The target was the accessory Sec system protein Asp3 from Lactobacillaceae.

Target sequence: MNFEIKWYQDNSDYFFYGSKVKFNHDKSVSFRNDIMSPGTSIVRWSSKLPFQSNRILMELPLLKRNQKYQLTVDSKSIPENKFFVLITFFDRFDNKVGMEVIKNSNQEFVYLEDAYNYQIELINKGARIIEFDKLVISDSVD

Starting nanobody, numbered sequentially along the chain: QVQLVESGGGLVQAGGSLRLSCAASGSIRFILKMGWYRQAPGKQRELVAAILVVDIINYADSVKGRFTLSRDNAKNTVYLQMNSLKPEDTAVYYCNVDSDRDYWGQGTQVTVSS

Modelled complex:
């Protein structure tokens, strides 16, 4: 599997208060915010099971429990290395059951056994500018 | 279940210092955020200082440069060193831990007299 996660103007949940956001022709995103506190979520993607016959574009793929995946992060910040990616896992009652902090541009994670859905967030760590292209979820290769 | 134990509040003159402590114990699988909020009478509870995953520390603008949050990595304990206290800092200070859900301490009173 190879699933590309993009930041779309109409479909993505992102921080816009005090933000300047440019959706580029190559479908990358230039994000600027000089007043955002560290630890604030810049953009969020949520899994949603198609079980409810929803016509909304699926933001995140369906993943198998206890399976390893790789997350590739194609994004840069100014100053450098001033963001990270957070994966949060939820049970069927929307209680958080775990998390994974992604600091490297390529990092493995395991989809937790007791998770029913998950979200992925790009978290500010002191960036003024983010140049975002994509995240990629792929099968882990042993 | 998470239990929070707060200490260190009290009465102090303006310009003085206090150190608050909060220890978290119990069945903790992970901690997303740990820190302090405060609430003055008739006001909403507001963030004072918090340490988040990857050691991000956020301070309210009103306390920057005067308050310092630190963590004891071994004990799931945070400390709030409050210097140059002002009457405006008078409030009940609540410890907060964000894990599977939000947990709150009982609160400790800080009173700063002129």
């Amino acid at each position: 599997m190879n699933f590309e996660i993009k930041w779309y103007q109409d479909n993505s949940d992102y921080f816009f208060y005090g933000s300047k956001v440019k959706f580029n022709h190559d479908k990358s995103v230039s994000f600027r915010n000089d007043i955002m506190s560290p630890g604030t979520s810049i953009v969020r993607w949520s899994s949603k099971l198609p079980f409810q016959s929803n016509r909304i574009l699926m933001e995140l793929p369906l993943l198998k429990r206890n399976q390893k995946y790789q997350l590739t992060v194609d994004s840069k910040s100014i100053p450098e290395n001033k963001f990270f990616v957070l994966i949060t896992f939820f049970d069927r009652f929307d209680n958080k059951v775990g998390m994974e902090v992604i600091k490297n541009s390529n990092q493995e994670f395991v989809y937790l056994e007791d998770a029913y859905n998950y979200q992925i967030e790009l978290i500010n760590k002191g960036a003024r500018i983010i140049e975002f292209d994509k995240l990629v979820i792929s099968d882990s290769v042993d | 279940q998470v239990q929070l134990v707060e200490s260190g509040g009290g009465l102090v003159q303006a310009g003085g210092s206090l150190r608050l402590s909060c220890a978290a114990s119990g069945s903790i699988r992970f901690i997303l955020k740990m820190g302090w909020y405060r609430q003055a009478p008739g006001k909403q509870r507001e963030l004072v200082a918090a340490i988040l995953v990857v050691d991000i520390i956020n301070y309210a603008d009103s306390v920057k440069g005067r308050f310092t949050l630190s963590r004891d990595n071994a004990k799931n304990t945070v400390y709030l060193q409050m210097n140059s206290l002002k009457p405006e800092d008078t409030a009940v200070y609540y410890c907060n831990v964000d894990s599977d859900r939000d947990y709150w301490g009982q609160g400790t009173q800080v009173t700063v007299s002129s």

All structures and binding effects described here were computed, and none came from a laboratory measurement.

The first design carried p.Phe30Leu + p.Leu52Ala + p.Ser99Tyr and was expected to bind far more weakly than the starting nanobody. No reliable complex emerged. Phe30, in the binder's CDR1 loop, had covered the target's Lys96, Val97, Gly98 and Met99, whereas Leu52 in CDR2 and Ser99 in CDR3 only grazed the target. Losing the broad aromatic face was a plausible cause, although the substitutions were not separated.

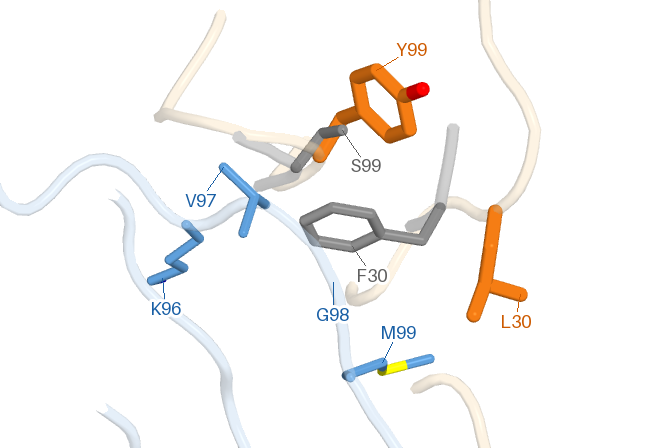
p.Phe30Leu and p.Ser99Tyr, overlaid on the earlier pose, by target Lys96 to Met99, with old side chains gray, new ones orange and target residues blue. Each close-up shows one of several predicted models, with close polar atoms joined by dashes; the text goes by what most predictions agree on, which may be fewer bonds.

For this binder, p.Leu32Ile + p.Val54Leu + p.Asp98Phe was predicted to hinder binding severely, leaving no dependable pose. Leu32 had rested against the target's Lys96 and Met99, and Val54 against its Phe84 and Lys103. Both replacements kept the hydrophobic character but altered the branching. Phenylalanine, meanwhile, could not reproduce the salt bridge from binder Asp98 to target Lys96.

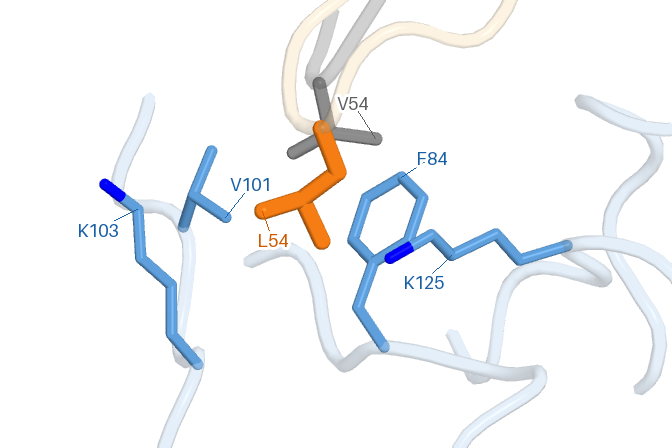
p.Val54Leu with target Phe84, Val101, Lys103 and Lys125.

The modelled effect of p.Arg29Ile + p.Phe30Asp was strongly detrimental, and the binder could not be placed with confidence. Arg29 had formed a hydrogen bond to the backbone of target Val97 and a salt bridge with target Asp114, neither available to an isoleucine side chain. Aspartate at position 30 put a charge where a ring had lain, probably a costly exchange because burying a carboxylate strips away its water.

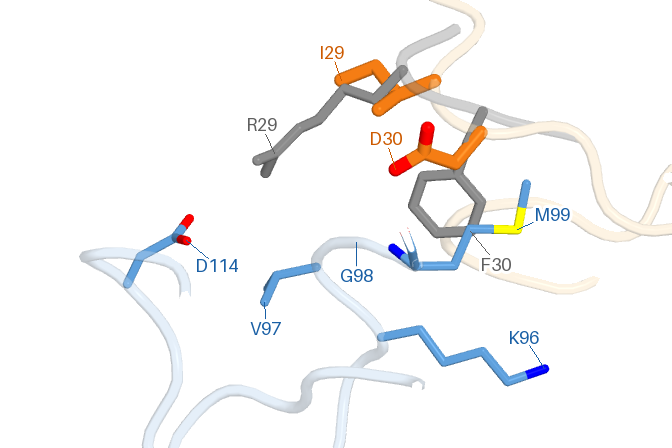
p.Phe30Asp and p.Arg29Ile, overlaid on the earlier pose, near target Lys96 to Met99 and Asp114.

The binder bearing p.Arg29Lys + p.Leu52Ser fell far short of the starting nanobody in the prediction and had no well-defined pose. Lysine kept the positive charge but lacked the guanidinium group with which arginine can bridge partners such as target Val97 and Asp114. Serine removed hydrophobic bulk beside target Gly39. Either might have mattered, including through the shape of the loops.

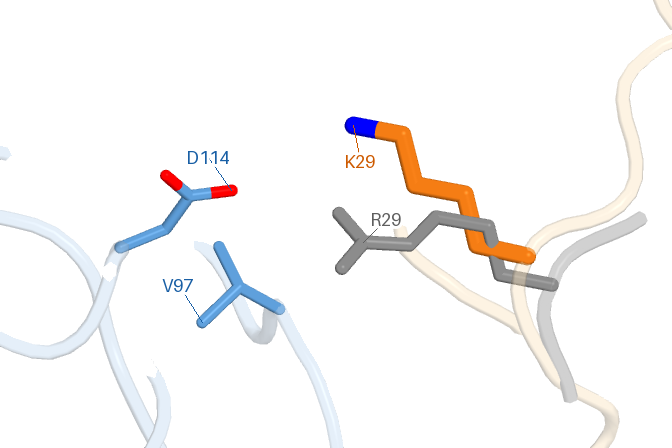
p.Arg29Lys with target Val97 and Asp114.

Predicted affinity following p.Val53Pro + p.Asp100Asn + p.Arg101Lys turned out higher, and this became the best design so far. Val53 in CDR2 had lain against the target's Phe84 and Met99; proline met Phe84 and Val101. Its nonpolar ring suited these strand residues and may have stiffened the loop. In CDR3, Asn100 still only brushed target Lys96 and Lys101 made no lasting contact. The contacts thus pointed to proline without isolating its contribution.

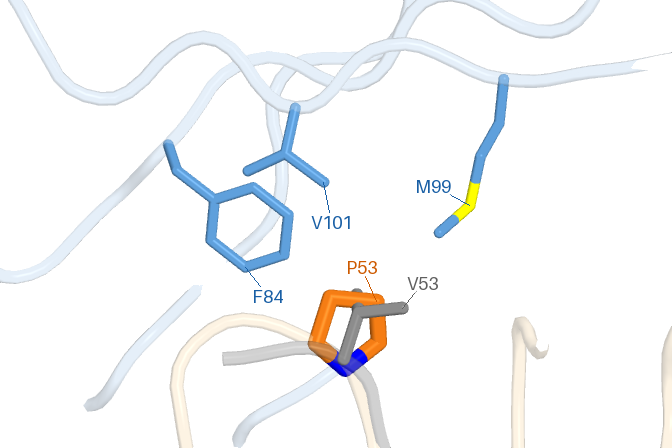
p.Val53Pro with target Phe84, Met99 and Val101.

Adding p.Arg29Asn + p.Leu52Phe + p.Ile56Pro probably brought a large loss in affinity, as the prediction yielded no credible complex. Binder Ile56 had nestled among the target's Pro38, Gly39, Phe84 and Lys125. A proline there would have shortened the side chain's reach and further constrained CDR2. The design also gave up the polar contacts of Arg29 and enlarged residue 52, so the cause remained open.

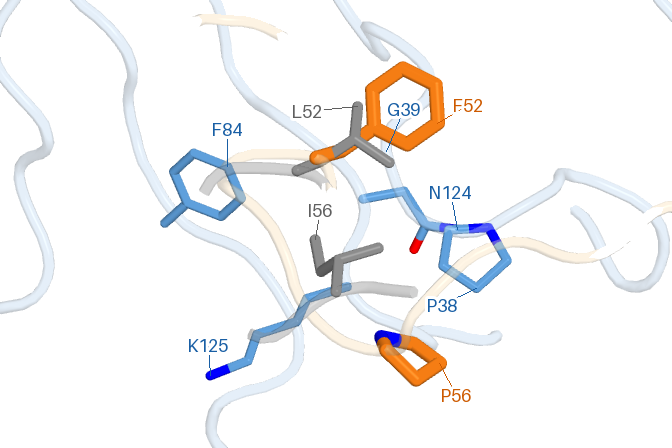
p.Ile56Pro and p.Leu52Phe, overlaid on the earlier pose, near target Pro38, Gly39, Phe84 and Lys125.

One would have expected the p.Leu32Trp + p.Asn58Met + p.Asn100Trp variant to bind far more weakly than the best design so far. It found no convincing pose. Leu32 had by now fitted against target Leu86 as well as Lys96 and Met99, where tryptophan may have been too large. Methionine lacked the amide with which Asn58 could hydrogen-bond to the backbone of target Pro38, and Trp100 added further bulk near target Lys96.

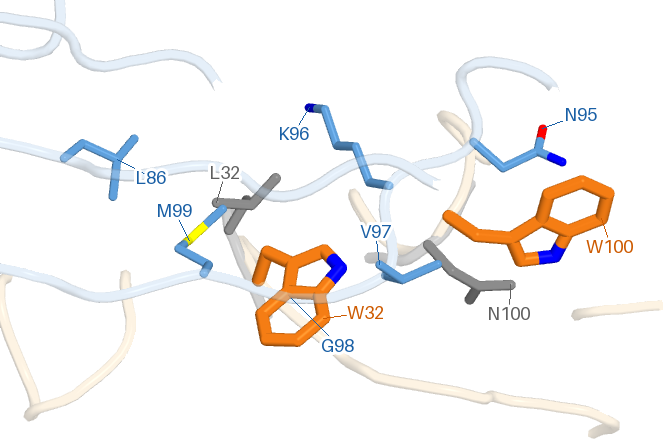
p.Leu32Trp and p.Asn100Trp with target Leu86 and Asn95 to Met99.

In the model, p.Val54Phe + p.Ile56Val hindered binding, although a pose was retained. Phe54 kept valine's contacts with the target's Phe84, Lys103 and Lys125 and also reached Val101. The shorter Val56 held Pro38, Phe84 and Lys125 but let go of Gly39, and binder Asn58 lost its hydrogen bond to target Pro38. The extra hydrophobic contact apparently did not compensate for the accompanying changes in CDR2.

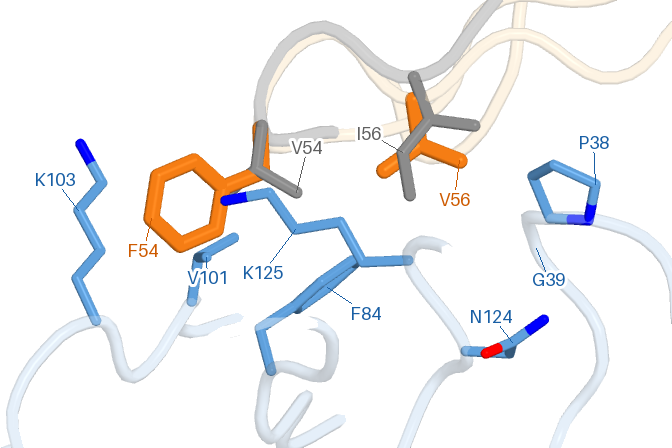
p.Ile56Val and p.Val54Phe among target Pro38, Gly39, Phe84, Val101, Lys103 and Lys125.

The computed effect of p.Phe30Leu + p.Ile56Asn + p.Asn100Ile was highly unfavorable, with no trustworthy placement. The ring covering target Lys96 to Met99 was again removed, and a polar amide replaced the hydrocarbon beside target Pro38 and Phe84. Weaker packing in both loops seemed a likelier explanation than the change at peripheral residue 100.

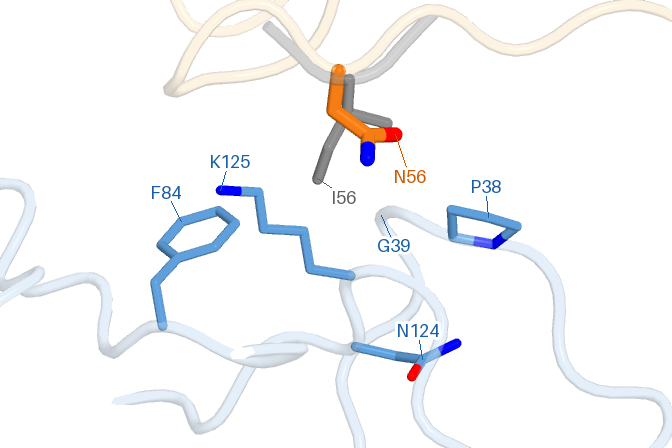
p.Ile56Asn, overlaid on the earlier pose, near target Pro38, Gly39, Phe84 and Lys125.

The binder bearing p.Ile31Leu + p.Leu32Ala + p.Leu52Glu was predicted to underperform the best design so far by a wide margin, and its pose was unresolved. Ile31 had only skimmed target Met99. Alanine, however, was probably too short to fill the place of Leu32 against target Leu86, Lys96 and Met99, while glutamate brought a charge close to target Gly39, which has no side chain to pair with it.

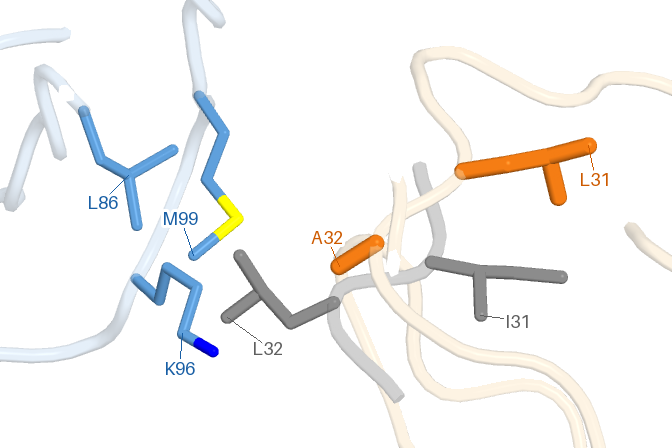
p.Leu32Ala and p.Ile31Leu with target Leu86, Lys96 and Met99.

Modelled affinity following p.Val54Phe + p.Asn100Ser came out much lower, with no reliable complex. Val54 had touched the target's Phe84, Lys103 and Lys125, while Asn100 had made only marginal contact with Lys96. Phenylalanine at position 54 had now accompanied two setbacks, suggesting a poor fit in these settings, but the contacts did not explain why this loss was so much greater.

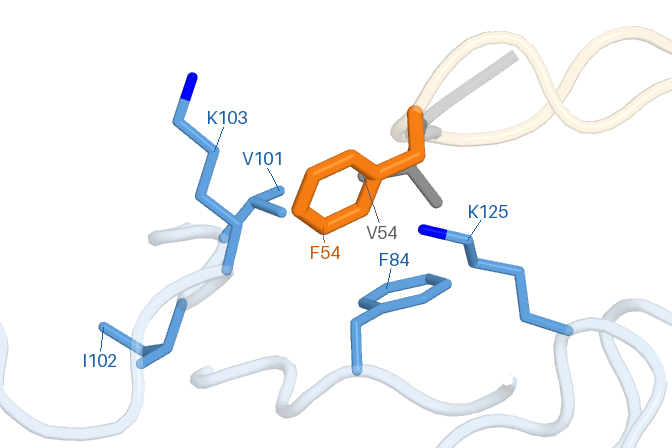
p.Val54Phe with target Phe84, Val101 to Lys103 and Lys125.

The likely consequence of p.Phe30Tyr + p.Leu32Phe + p.Ser99Thr was a steep fall in predicted affinity; the binder again lacked a settled pose. Each substitution added bulk around target Lys96. Tyrosine kept the ring at position 30 but added a hydroxyl needing a partner, and rigid phenylalanine replaced leucine against target Leu86 and Met99. This patch may have had little room to spare.

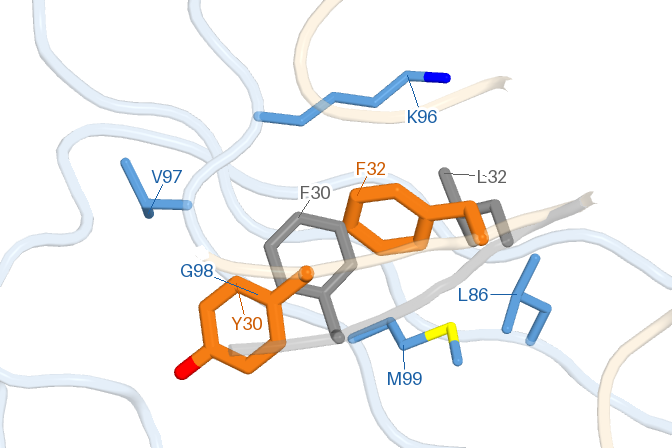
p.Phe30Tyr and p.Leu32Phe with target Leu86 and Lys96 to Met99.

The p.Phe30Arg + p.Leu32Trp + p.Ser99Gln variant was expected to bind much less tightly than the best design so far, and no dependable structure of the complex resulted. Arginine brought positive charge near target Lys96 in place of an aromatic surface, and tryptophan again risked crowding target Leu86 and Met99. Ser99 had contributed little direct contact, so suspicion fell mainly on CDR1.

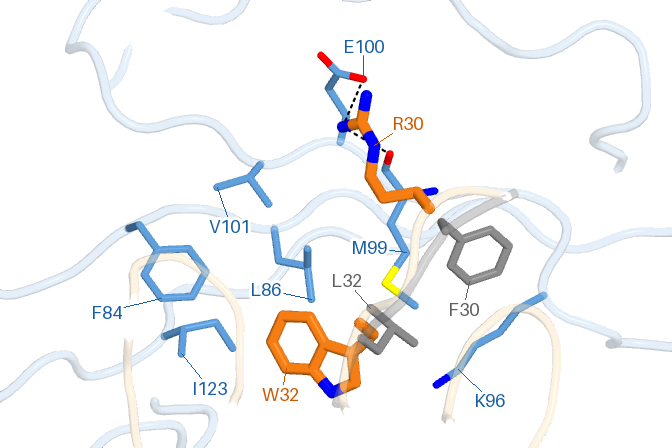
p.Phe30Arg and p.Leu32Trp with target Phe84, Leu86, Lys96 and Met99 to Val101.

For this binder, p.Ile56Val + p.Asn100Ser was predicted to help binding, and it became the best design so far. Val56 gave up target Gly39 but stayed against Pro38, Phe84 and Lys125. Where Asn100 had hardly touched target Lys96, Ser100 formed a backbone-to-backbone hydrogen bond with it, perhaps because the smaller side chain let CDR3 approach. Both substitutions had earlier fared poorly alongside Phe54, so those results had not reflected their worth in every setting.

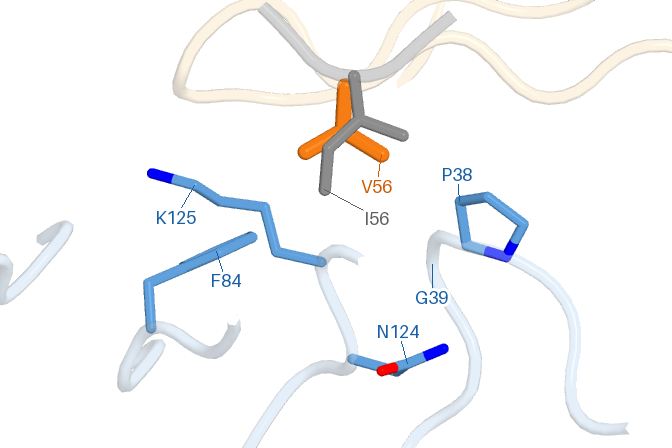
p.Ile56Val with target Pro38, Gly39, Phe84, Asn124 and Lys125.

The computed effect of p.Arg29Asn + p.Leu52Phe + p.Val54Phe was favorable, making this the best design so far. Phe52 lay against target Gly39, which leucine had only grazed; the absence of a side chain lets a flat ring approach a glycine closely. Phe54 retained the target's Phe84 and Lys103 but not Lys125. Asn29 made no persistent contact, and binder Asn58 traded its hydrogen bond to target Pro38 for simple packing.

The polar contacts of Arg29 were therefore dispensable here. Phe54 seemed to depend on its neighbors, perhaps on Phe52 covering the glycine that Val56 had vacated. The result also cast suspicion on Pro56 in the earlier design containing Asn29 and Phe52, although the backgrounds differed.

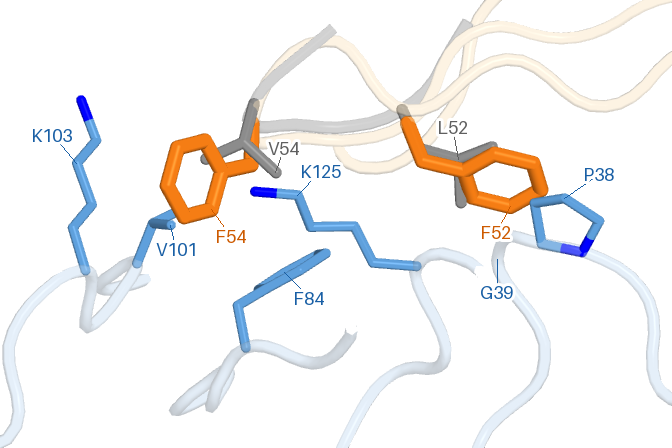
p.Val54Phe and p.Leu52Phe among target Pro38, Gly39, Phe84, Val101, Lys103 and Lys125.

The binder bearing p.Phe54Asn + p.Val56Gln + p.Asp98Asn was predicted to perform far below the best design so far and could not be positioned reliably. Polar amides replaced the hydrophobic side chains at positions 54 and 56, both of which had pressed on target Phe84, and neutral Asn98 could not keep the salt bridge to target Lys96. Lost packing and lost charge pairing may both have contributed.

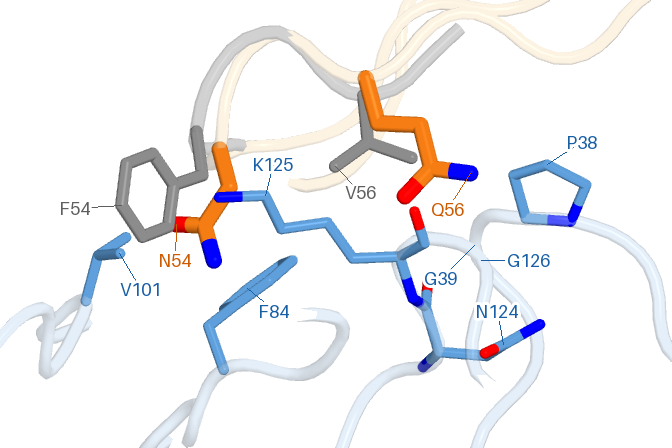
p.Val56Gln and p.Phe54Asn, overlaid on the earlier pose, near target Pro38, Gly39, Phe84, Val101 and Lys125.

The best design overall carried p.Arg29Asn + p.Leu52Phe + p.Val53Pro + p.Val54Phe + p.Ile56Val + p.Asp100Ser + p.Arg101Lys. It was predicted to bind far better than the starting nanobody, with moderate confidence in the modelled interface.

Final sequence: QVQLVESGGGLVQAGGSLRLSCAASGSINFILKMGWYRQAPGKQRELVAAIFPFDVINYADSVKGRFTLSRDNAKNTVYLQMNSLKPEDTAVYYCNVDSSKDYWGQGTQVTVSS

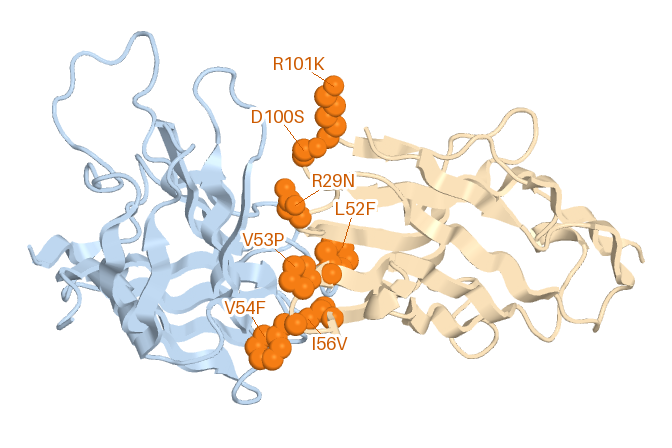
The whole final complex, with the target pale blue, the binder pale orange and side chains differing from the start as orange spheres.

The predictions favored hydrophobic coverage of two adjoining patches on this target. On the first, binder Phe30 covered target Lys96 to Met99, Leu32 fitted against Leu86, Lys96 and Met99, and Asp98 supplied a negative charge for Lys96. Every design that altered one of these binder residues fared much worse, though always in company with other substitutions.

On the second patch, around target Phe84, the predictions favored a nonpolar CDR2: an aromatic ring at position 52 over Gly39, proline at 53 against Phe84, Met99 and Val101, and a small branched residue at 56 beside Pro38, with Asn58 alongside. Phenylalanine at 54 was favored only in the design that also had Asn29, Phe52, Val56 and Ser100. A small residue at position 100 was compatible with a close approach to target Lys96, and position 29 did not ultimately need a charge.

The choices to avoid, by these predictions, were polar or charged side chains on either patch, a change of size or shape at positions 30 and 32, proline at 56, and loss of the acid at 98. Since no substitution was tested alone, these preferences applied most securely to the combinations in which they appeared.